Tuning an antibody against an Aliarcobacter M48 family metallopeptidase

The target is an M48 family metallopeptidase from Aliarcobacter, possibly a single domain of it: MVKLKDLDKFYKEEIQKIIPSLVEKYSNLMQLYPTKISYRKNRRTWGSCNFKNELNFNILLAKYPIFIIEYIVIHELAHIKHKNHSKDFYFLVEKFSPNYKKIEKFFKTLL

The starting antibody Fv, with each chain numbered sequentially, is: VH: QVQLVQSGAEVKKPGASVKVSCKAFGYNFLFMLLHWVRQAPGQGLEWVGWIFTINDMKNYAQKFQGRVTMTRDTSISTAYMELSRLRSDDTAVYYCARLNRYLNALDIWGQGTMVTVSS VL: DIQMTQSPSSVSASVGDRVTIACRASESIIFKLNWYQQRPGKAPQLLIYAASTLASGVPSRFSGSGSGTDFTLTINSLQPEDFATYYCQQALWYPFTFGGGTKLEIK

Predicted structure:
């Protein structure tokens, strides 16, 4: 039986295998480059992008299918260019994640 | 080396149910995104659905909604697909396959389980 | 649902030939296209993922190309072990869908 602390370690290890390659792929496609990537367990958010373009990703993303993780990466990368959830932000997201509305709907059913 | 080993062939009558097992070796079953794909004799590949082992999340093709149930038992590294109310056109080889999340592709396949539905 | 159309449905070729198989998606799948080889009586095996990247252990005579809706699998210098059925598969969104398959027969 895996202890709770050990399970968070497994989540972090798994997400650290997945996120860097996705960020590399999508940052090159979008021509948007973060300055730092970090990971934490978070109760309320799946990711963030601060004013220095440092990205943070929730380790609990490891519990979700790849298309959800991919969408979150694209979403946070888009914040490098658009710091709010404007029409321009979603236009950018849609360009690289054309199914984002379906992904968001599906994600709500998993929560 | 990662392997997926499935249960043996089944012969069923219309209206019965079948439960196919898929046991994983040599991989951390905890994070396995396991897909089920079937192939009727002489036909192509048809996606049935997936189960994610860590949290028991599932997604089924609309065609199978209400007839298929995917489960797993993490203590024995085994996933299951049960198909109920069988009909003759459910006769197929049923494969379990791992979706490799780094590749976004089905990179490890079980050997397949023939399910024959006949009167 | 995203429909995948393969052509041709079958092809006969000789050892050493170059064979090209086409796959078309009903809408853009960007680069999320996989190719599988299925030998008679065996499970499918991954050949190519992300349209053009060879899976581990796949011989260099196999190559994939394309993006958007039109994709191609090419086998250079066909070998006897390449006798199989080949399937393309889109990995953009559920349900995952496969092409109808291309049966490659060695003369």
């Amino acid at each position: 039986m895996v202890k709770l602390k050990d399970l968070d370690k497994f989540y972090k290890e798994e997400i650290q295998k997945i996120i860097p390659s996705l960020v590399e792929k999508y940052s090159n496609l979008m021509q948007l480059y973060p300055t730092k990537i970090s990971y934490r367990k978070n109760r309320r958010t799946w990711g963030s992008c601060n004013f220095k373009n440092e990205l943070n990703f929730n380790i609990l993303l490891a519990k979700y299918p790849i298309f959800i993780i991919e969408y979150i990466v694209i979403h946070e990368l888009a914040h490098i260019k658009h710091k709010n959830h404007s029409k321009d932000f979603y236009f950018l997201v849609e360009k690289f994640s054309p199914n984002y509305k379906k992904i968001e709907k599906f994600f709500k059913t998993l929560l | 080396q990662v392997q997926l080993v499935q249960s043996g062939a089944e012969v069923k009558k219309p209206g019965a149910s079948v439960k196919v097992s898929c046991k994983a070796f040599g991989y951390n079953f905890l994070f396995m995104l396991l897909h089920w794909v079937r192939q009727a004799p002489g036909q192509g590949l048809e996606w049935v659905g997936w189960i994610f082992t860590i949290n028991d999340m599932k997604n089924y093709a609309q065609k199978f909604q209400g007839r298929v149930t995917m489960t797993r038992d993490t203590s024995i590294s085994t996933a299951y697909m049960e198909l109920s109310r069988l009909r003759s056109d459910d006769t197929a080889v049923y494969y379990c396959a791992r979706l490799n999340r780094y590749l976004n592709a089905l990179d490890i396949w079980g050997q397949g389980t023939m399910v024959t539905v006949s009167s | 649902d995203i429909q995948m159309t393969q052509s041709p449905s079958s092809v006969s070729a000789s050892v050493g030939d170059r064979v090209t198989i086409a796959c078309r998606a009903s809408e853009s799948i960007i680069f999320k296209l996989n190719w599988y080889q299925q030998r008679p009586g065996k499970a499918p095996q991954l050949l190519i993922y992300a349209a053009s990247t060879l899976a581990s252990g796949v011989p260099s005579r196999f190559s994939g190309s394309g993006s958007g809706t039109d994709f191609t699998l090419t086998i250079n210098s066909l070998q006897p072990e390449d006798f199989a059925t080949y399937y393309c598969q889109q990995a953009l969104w559920y349900p995952f869908t496969f092409g109808g398959g291309t049966k490659l027969e060695i003369k």

All structures and binding effects described here are computed predictions, and none has been measured in a laboratory.

Round 1 swaps I to Y at position 30 of the light chain, which is predicted to weaken binding. The original isoleucine, in CDR-L1, rests against P98 in a target loop. With tyrosine, the antibody cannot be placed reliably on the target, so there are no new contacts to read. The ring may be too bulky for this spot. The starting design remains the baseline.

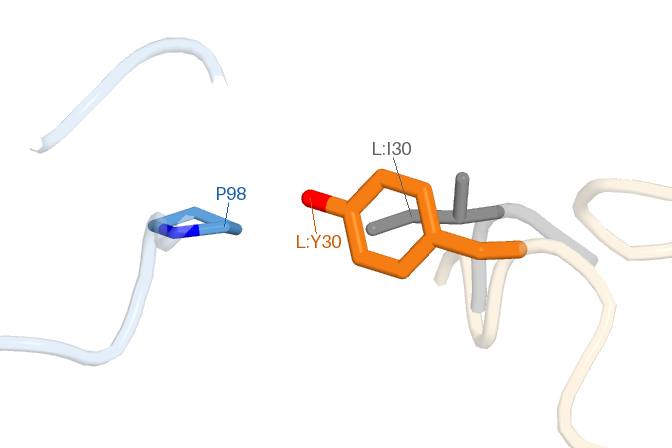
Light I to Y at position 30 beside target P98, with the old side chain gray, the new one orange and the target blue. These views use one predicted model apiece and draw its polar contacts as dashes; the text goes by what most predictions agree on, which may be fewer bonds.

Round 2 tries W to L at light position 93, and predicted binding stays about the same. This CDR-L3 tryptophan lies against target F67, K102, I103 and F106, a largely hydrophobic patch, whereas leucine touches only target N99. The contacts do not explain why that loss costs so little. With nothing gained, the baseline keeps tryptophan.

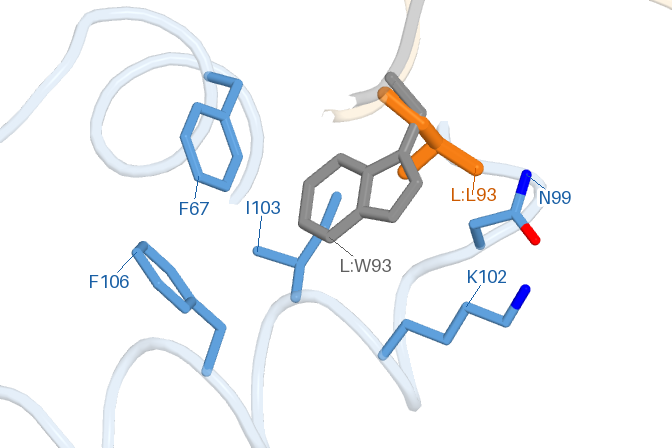
Light W to L at position 93, with target F67, N99, K102, I103 and F106.

In round 3, W to E at light position 93 is predicted to weaken binding. No dependable arrangement of the complex emerges for glutamate. Since leucine is tolerated, the likely problem is placing a charge where tryptophan meets the oily side chains of target F67, I103 and F106. The swap is dropped.

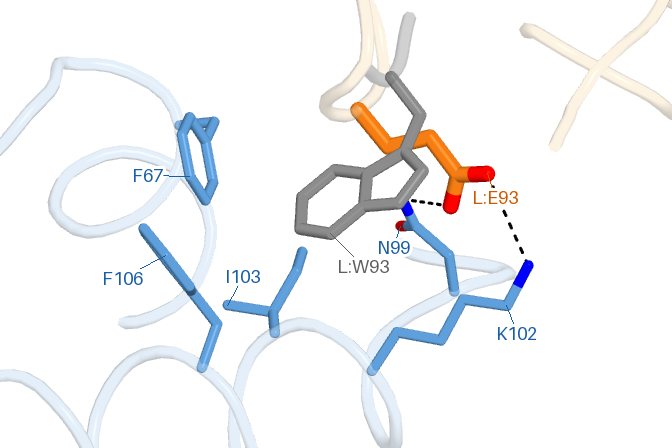
Light W to E at position 93, shown with target F67, N99, K102, I103 and F106.

Round 4 swaps F to M at heavy position 31 and leaves predicted binding essentially unchanged. The CDR-H1 phenylalanine lies along a target helix, touching F10, Y11 and E14, while methionine keeps only the E14 contact. A flexible hydrophobic side chain seems an adequate substitute for the ring, but it offers no advantage, so phenylalanine stays.

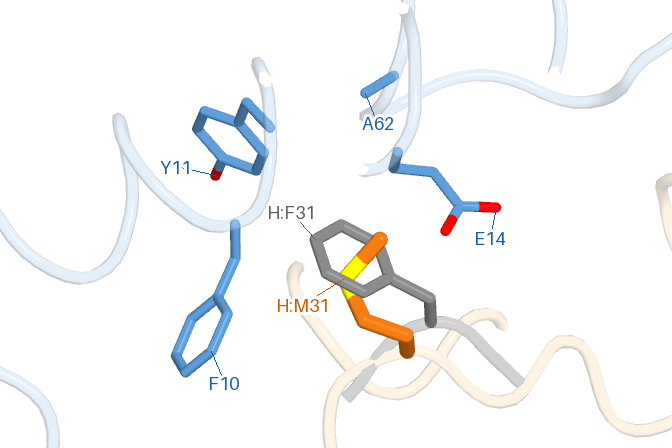
Heavy F to M at position 31, near target F10, Y11, E14 and A62.

Round 5 makes the swap I to V at light position 30, which is predicted to strengthen binding. Both residues touch target P98, so the contacts alone do not account for the gain. Valine is one carbon smaller and may sit more comfortably against the proline ring, a reading that also fits the tyrosine result. Light V30 enters the baseline.

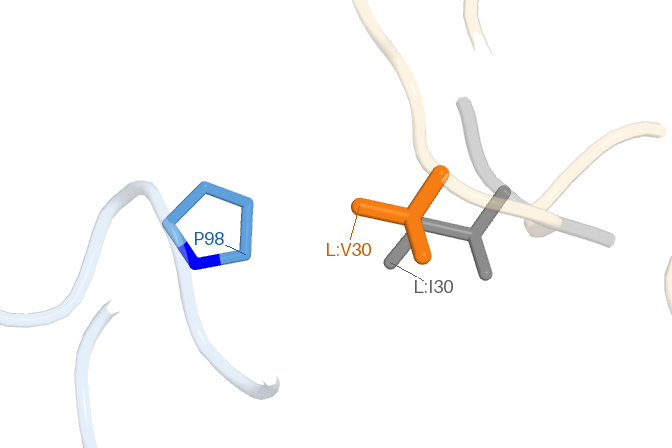
Light I to V at position 30, next to target P98.

Round 6 combines two light chain swaps, K to Y at position 32 and L to Q at position 92. Together they are predicted to weaken binding greatly. In the baseline, light K32 in CDR-L1 forms a salt bridge with target E70, and light L92 in CDR-L3 touches target P98 and N99. The variant has no trustworthy placement. Losing the charge, the hydrophobic contact or both could be responsible, and neither swap is kept.

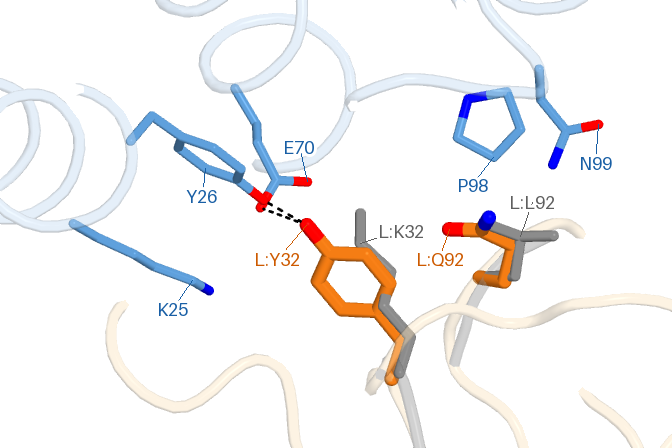
Light K to Y at position 32 and L to Q at position 92, with target K25, Y26, E70, P98 and N99.

Round 7 pairs K to N at light position 32 with W to T at light position 93, and is predicted to weaken binding sharply. Asparagine lacks the charge that pairs with target E70, and threonine offers far less surface than tryptophan to the patch around target F67. The modelled complex is too uncertain to show what either new residue does, and the blame cannot be divided. The baseline stands.

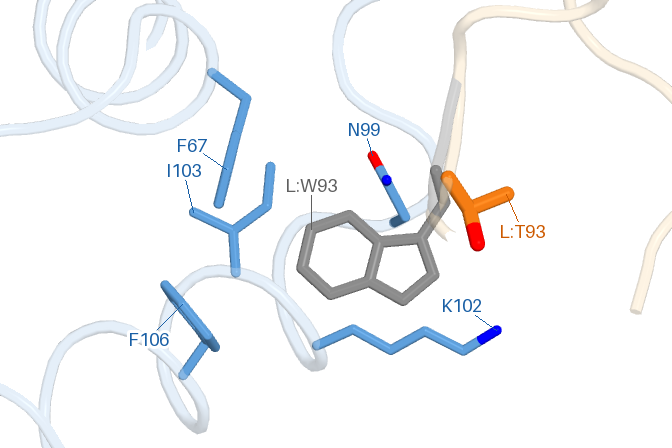
Light W to T at position 93, overlaid on the earlier design's pose, with target F67, N99, K102, I103 and F106.

In round 8, K to R at light position 32 is predicted to strengthen binding. Arginine preserves lysine's salt bridge with target E70 and adds hydrogen bonds to target Y26 and the backbone of target F96. Its broad guanidinium group can donate hydrogen bonds in several directions while staying positive, which probably explains the gain. Elsewhere, heavy M57 trades a contact with target L110 for one with target F106. Light R32 is carried forward.

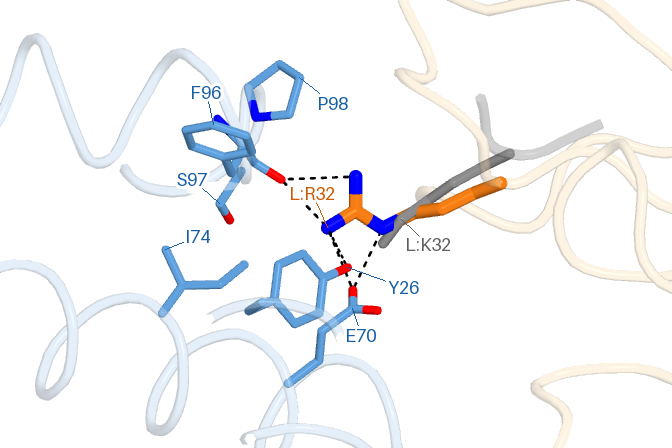
Light K to R at position 32, among target Y26, E70, I74, F96, S97 and P98.

Round 9 swaps Y to P at light position 94, a change predicted to strengthen binding. Both residues touch target F67, so the differences lie elsewhere: light W93 now reaches target N99 and light F96 meets target F67, although heavy R101 loses touch with target I18. Proline restricts the backbone and may hold CDR-L3 in a shape that presents its neighbours better. The baseline takes on light P94.

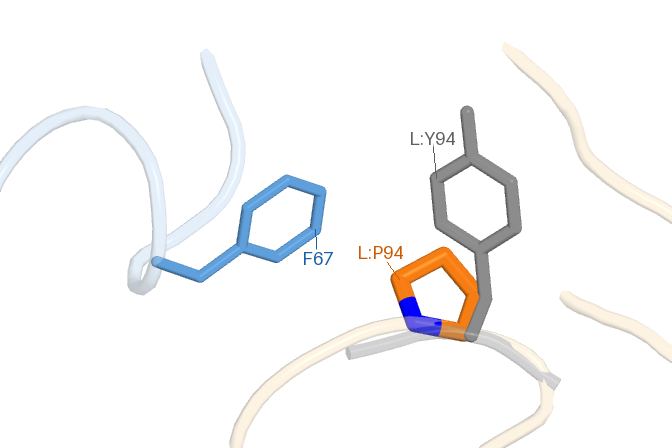
Light Y to P at position 94, beside target F67.

Round 10 changes R to Y at heavy position 101 and R to H at light position 32, and the pair is predicted to weaken binding severely. Heavy R101, in CDR-H3, makes a salt bridge with target E14 and hydrogen bonds to the target backbone at A62 and Y64. Light R32 plays a similar part around target E70. Neither tyrosine nor the mostly neutral histidine is likely to reproduce these networks, and no reliable complex is found. Both swaps are discarded, their separate costs unknown.

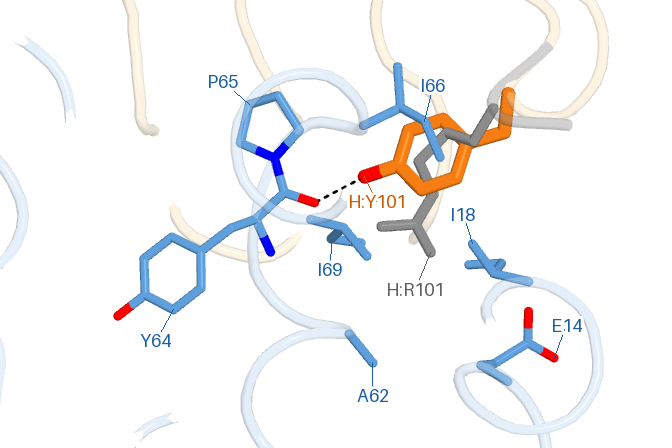
Heavy R to Y at position 101, with target residues including E14, I18, A62, Y64 and I66.

Round 11 brings two heavy chain swaps, L to F at position 33 and Y to R at position 102, which together are predicted to strengthen binding. In CDR-H1, phenylalanine keeps leucine's contact with target P65 and extends to target Y64. In CDR-H3, arginine touches target S21, where tyrosine touched target K17 and I18, and heavy R101 regains target I18. A larger ring may cover the target loop better, but either swap could supply the gain. Both join the baseline.

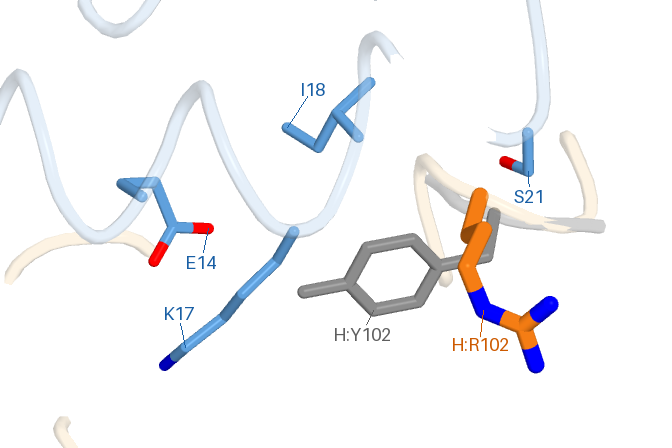
Heavy Y to R at position 102, alongside target E14, K17, I18 and S21.

In round 12, V to W at light position 30 is predicted to weaken binding by a wide margin. Tryptophan gives up valine's contact with target P98 and lies against target L29 and F96. Light L92 loses both its contact with target P98 and its backbone hydrogen bond to target N99, and heavy R101 loses target I66, though light W93 picks up target F106. Bulk here appears to disturb the surrounding fit, so valine stays.

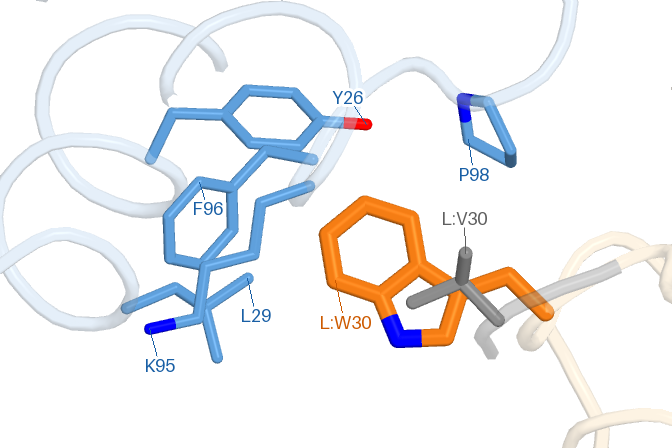
Light V to W at position 30, with target Y26, L29, K95, F96 and P98.

Round 13 swaps F to K at heavy position 31 and M to L at heavy position 57, a combination predicted to weaken binding. Lysine forms a salt bridge with target E14, but heavy R101 loses its own bridge to that residue. The lysine also sits near the like charge of target K17 and drops phenylalanine's contacts with target Y11 and A62. In CDR-H2, leucine keeps target Y64 but loses P65 and F106. Either swap could be costly, and neither is retained.

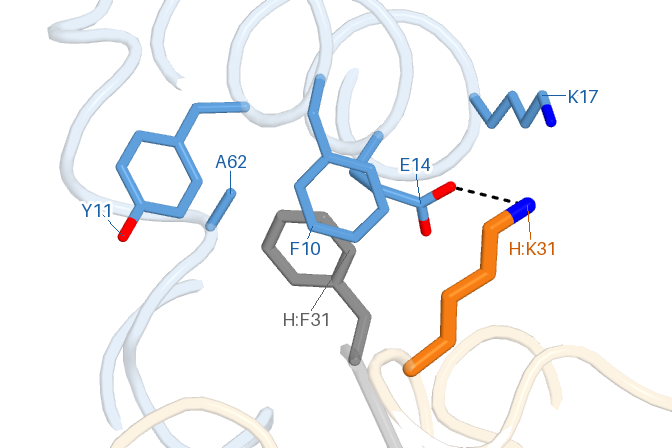
Heavy F to K at position 31, near target F10, Y11, E14, K17 and A62.

Round 14 tests M to K at heavy position 57, which is predicted to weaken binding greatly. Methionine spans target Y64, P65 and F106, whereas lysine touches only target L110, suggesting that a charged tip suits this cluster of rings poorly. The effect spreads to the other chain, where light L92 and W93 lose their hold on target N99 and light E27 hydrogen bonds to it instead. The baseline keeps methionine.

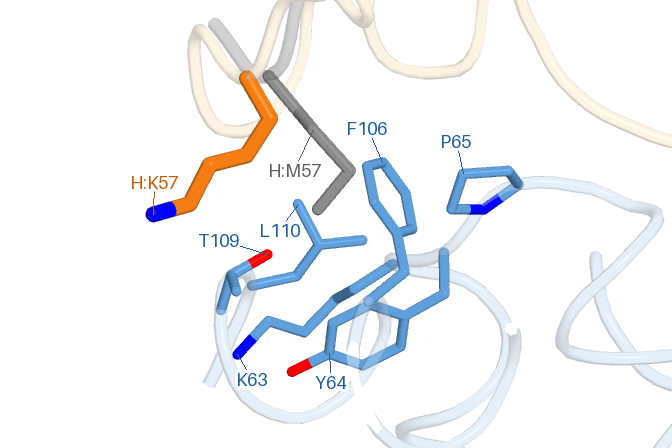
Heavy M to K at position 57, with target K63, Y64, P65, F106, T109 and L110.

Swapping W to S at light position 93 in round 15 is predicted to weaken binding sharply. Serine hydrogen bonds to target N99 but leaves target F67, K102 and I103, and the backbone hydrogen bond between light L92 and target N99 disappears. New contacts from heavy W50 and N59 to target F106 evidently do not compensate. Read alongside leucine and glutamate, this suggests that the position needs a sizeable hydrophobic side chain. Tryptophan remains.

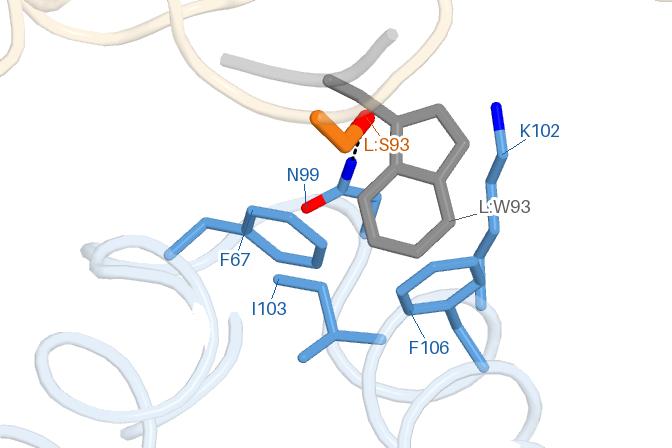
Light W to S at position 93, among target F67, N99, K102, I103 and F106.

Round 16 swaps R to Y at light position 32 and is predicted to weaken binding severely. Tyrosine touches target E70 and hydrogen bonds to it, but arginine's salt bridge and its bonds to target Y26 and F96 are gone. The backbone hydrogen bond from light L92 to target N99 is also among the losses. A rigid, neutral ring seems unable to serve this polar site, and the baseline is unchanged.

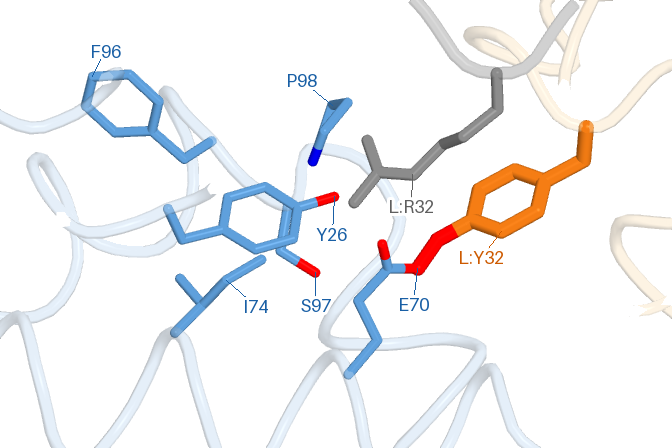
Light R to Y at position 32, with target Y26, E70, I74, F96, S97 and P98.

In round 17, R to Q at light position 32 is predicted to weaken binding. Glutamine hydrogen bonds to both target Y26 and E70, perhaps why it costs less than tyrosine. It still lacks the salt bridge and the bond to the backbone of target F96, while light L92 loses its contact with target P98 and its hydrogen bond to target N99. Charge and reach both appear to matter, so arginine stays.

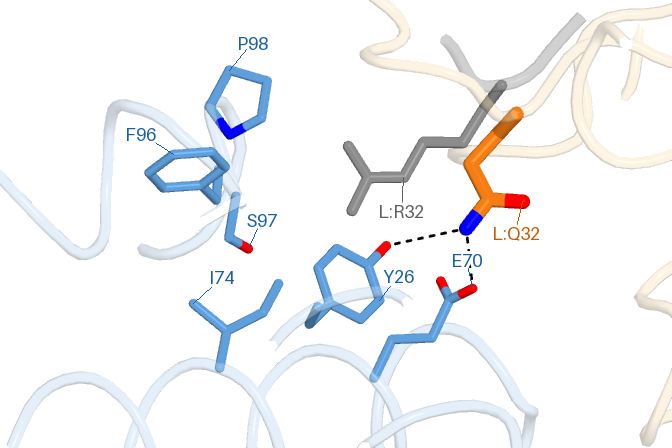
Light R to Q at position 32, shown with target Y26, E70, I74, F96, S97 and P98.

The best design is the baseline set in round 11: VH: QVQLVQSGAEVKKPGASVKVSCKAFGYNFLFMFLHWVRQAPGQGLEWVGWIFTINDMKNYAQKFQGRVTMTRDTSISTAYMELSRLRSDDTAVYYCARLNRRLNALDIWGQGTMVTVSS VL: DIQMTQSPSSVSASVGDRVTIACRASESIVFRLNWYQQRPGKAPQLLIYAASTLASGVPSRFSGSGSGTDFTLTINSLQPEDFATYYCQQALWPPFTFGGGTKLEIK

It carries heavy F33 and R102 with light V30, R32 and P94, and is predicted to bind far more strongly than the starting antibody.

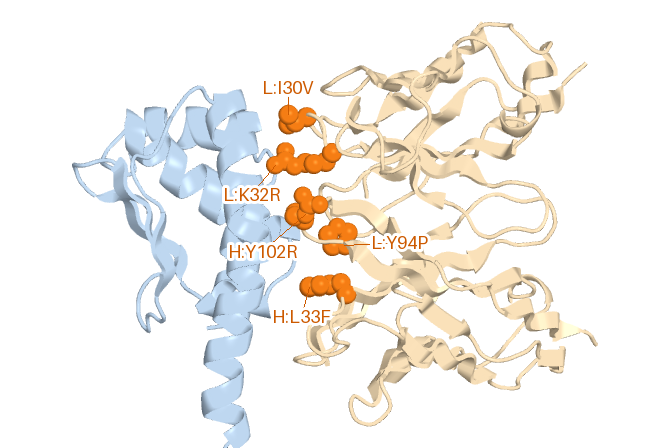
The whole final complex, with the target pale blue, the antibody pale orange and the side chains that differ from the start as orange spheres.

For this target, the predictions favor positive side chains at two glutamates, supported by hydrophobic contacts. At light position 32, arginine does best among the residues tried, pairing with target E70 while bonding to target Y26 and the backbone of target F96. Heavy R101 similarly links target E14 to the target backbone, although it is never changed alone.

The patch around target F67 and I103 favors a sizeable hydrophobic residue at light position 93, with proline beside it at 94. Target P98 is best met by a small one, valine, at light position 30. On the heavy chain, M57 suits target Y64, P65 and F106, position 31 accepts phenylalanine or methionine, and F33 and R102 are favored as a pair.

The predictions argue against aromatic bulk at light position 30, neutral residues at light position 32, small polar or acidic residues at light position 93, and lysine at heavy position 57. They also suggest protecting the backbone hydrogen bond between light L92 and target N99, which is lost in several variants with weaker predicted binding.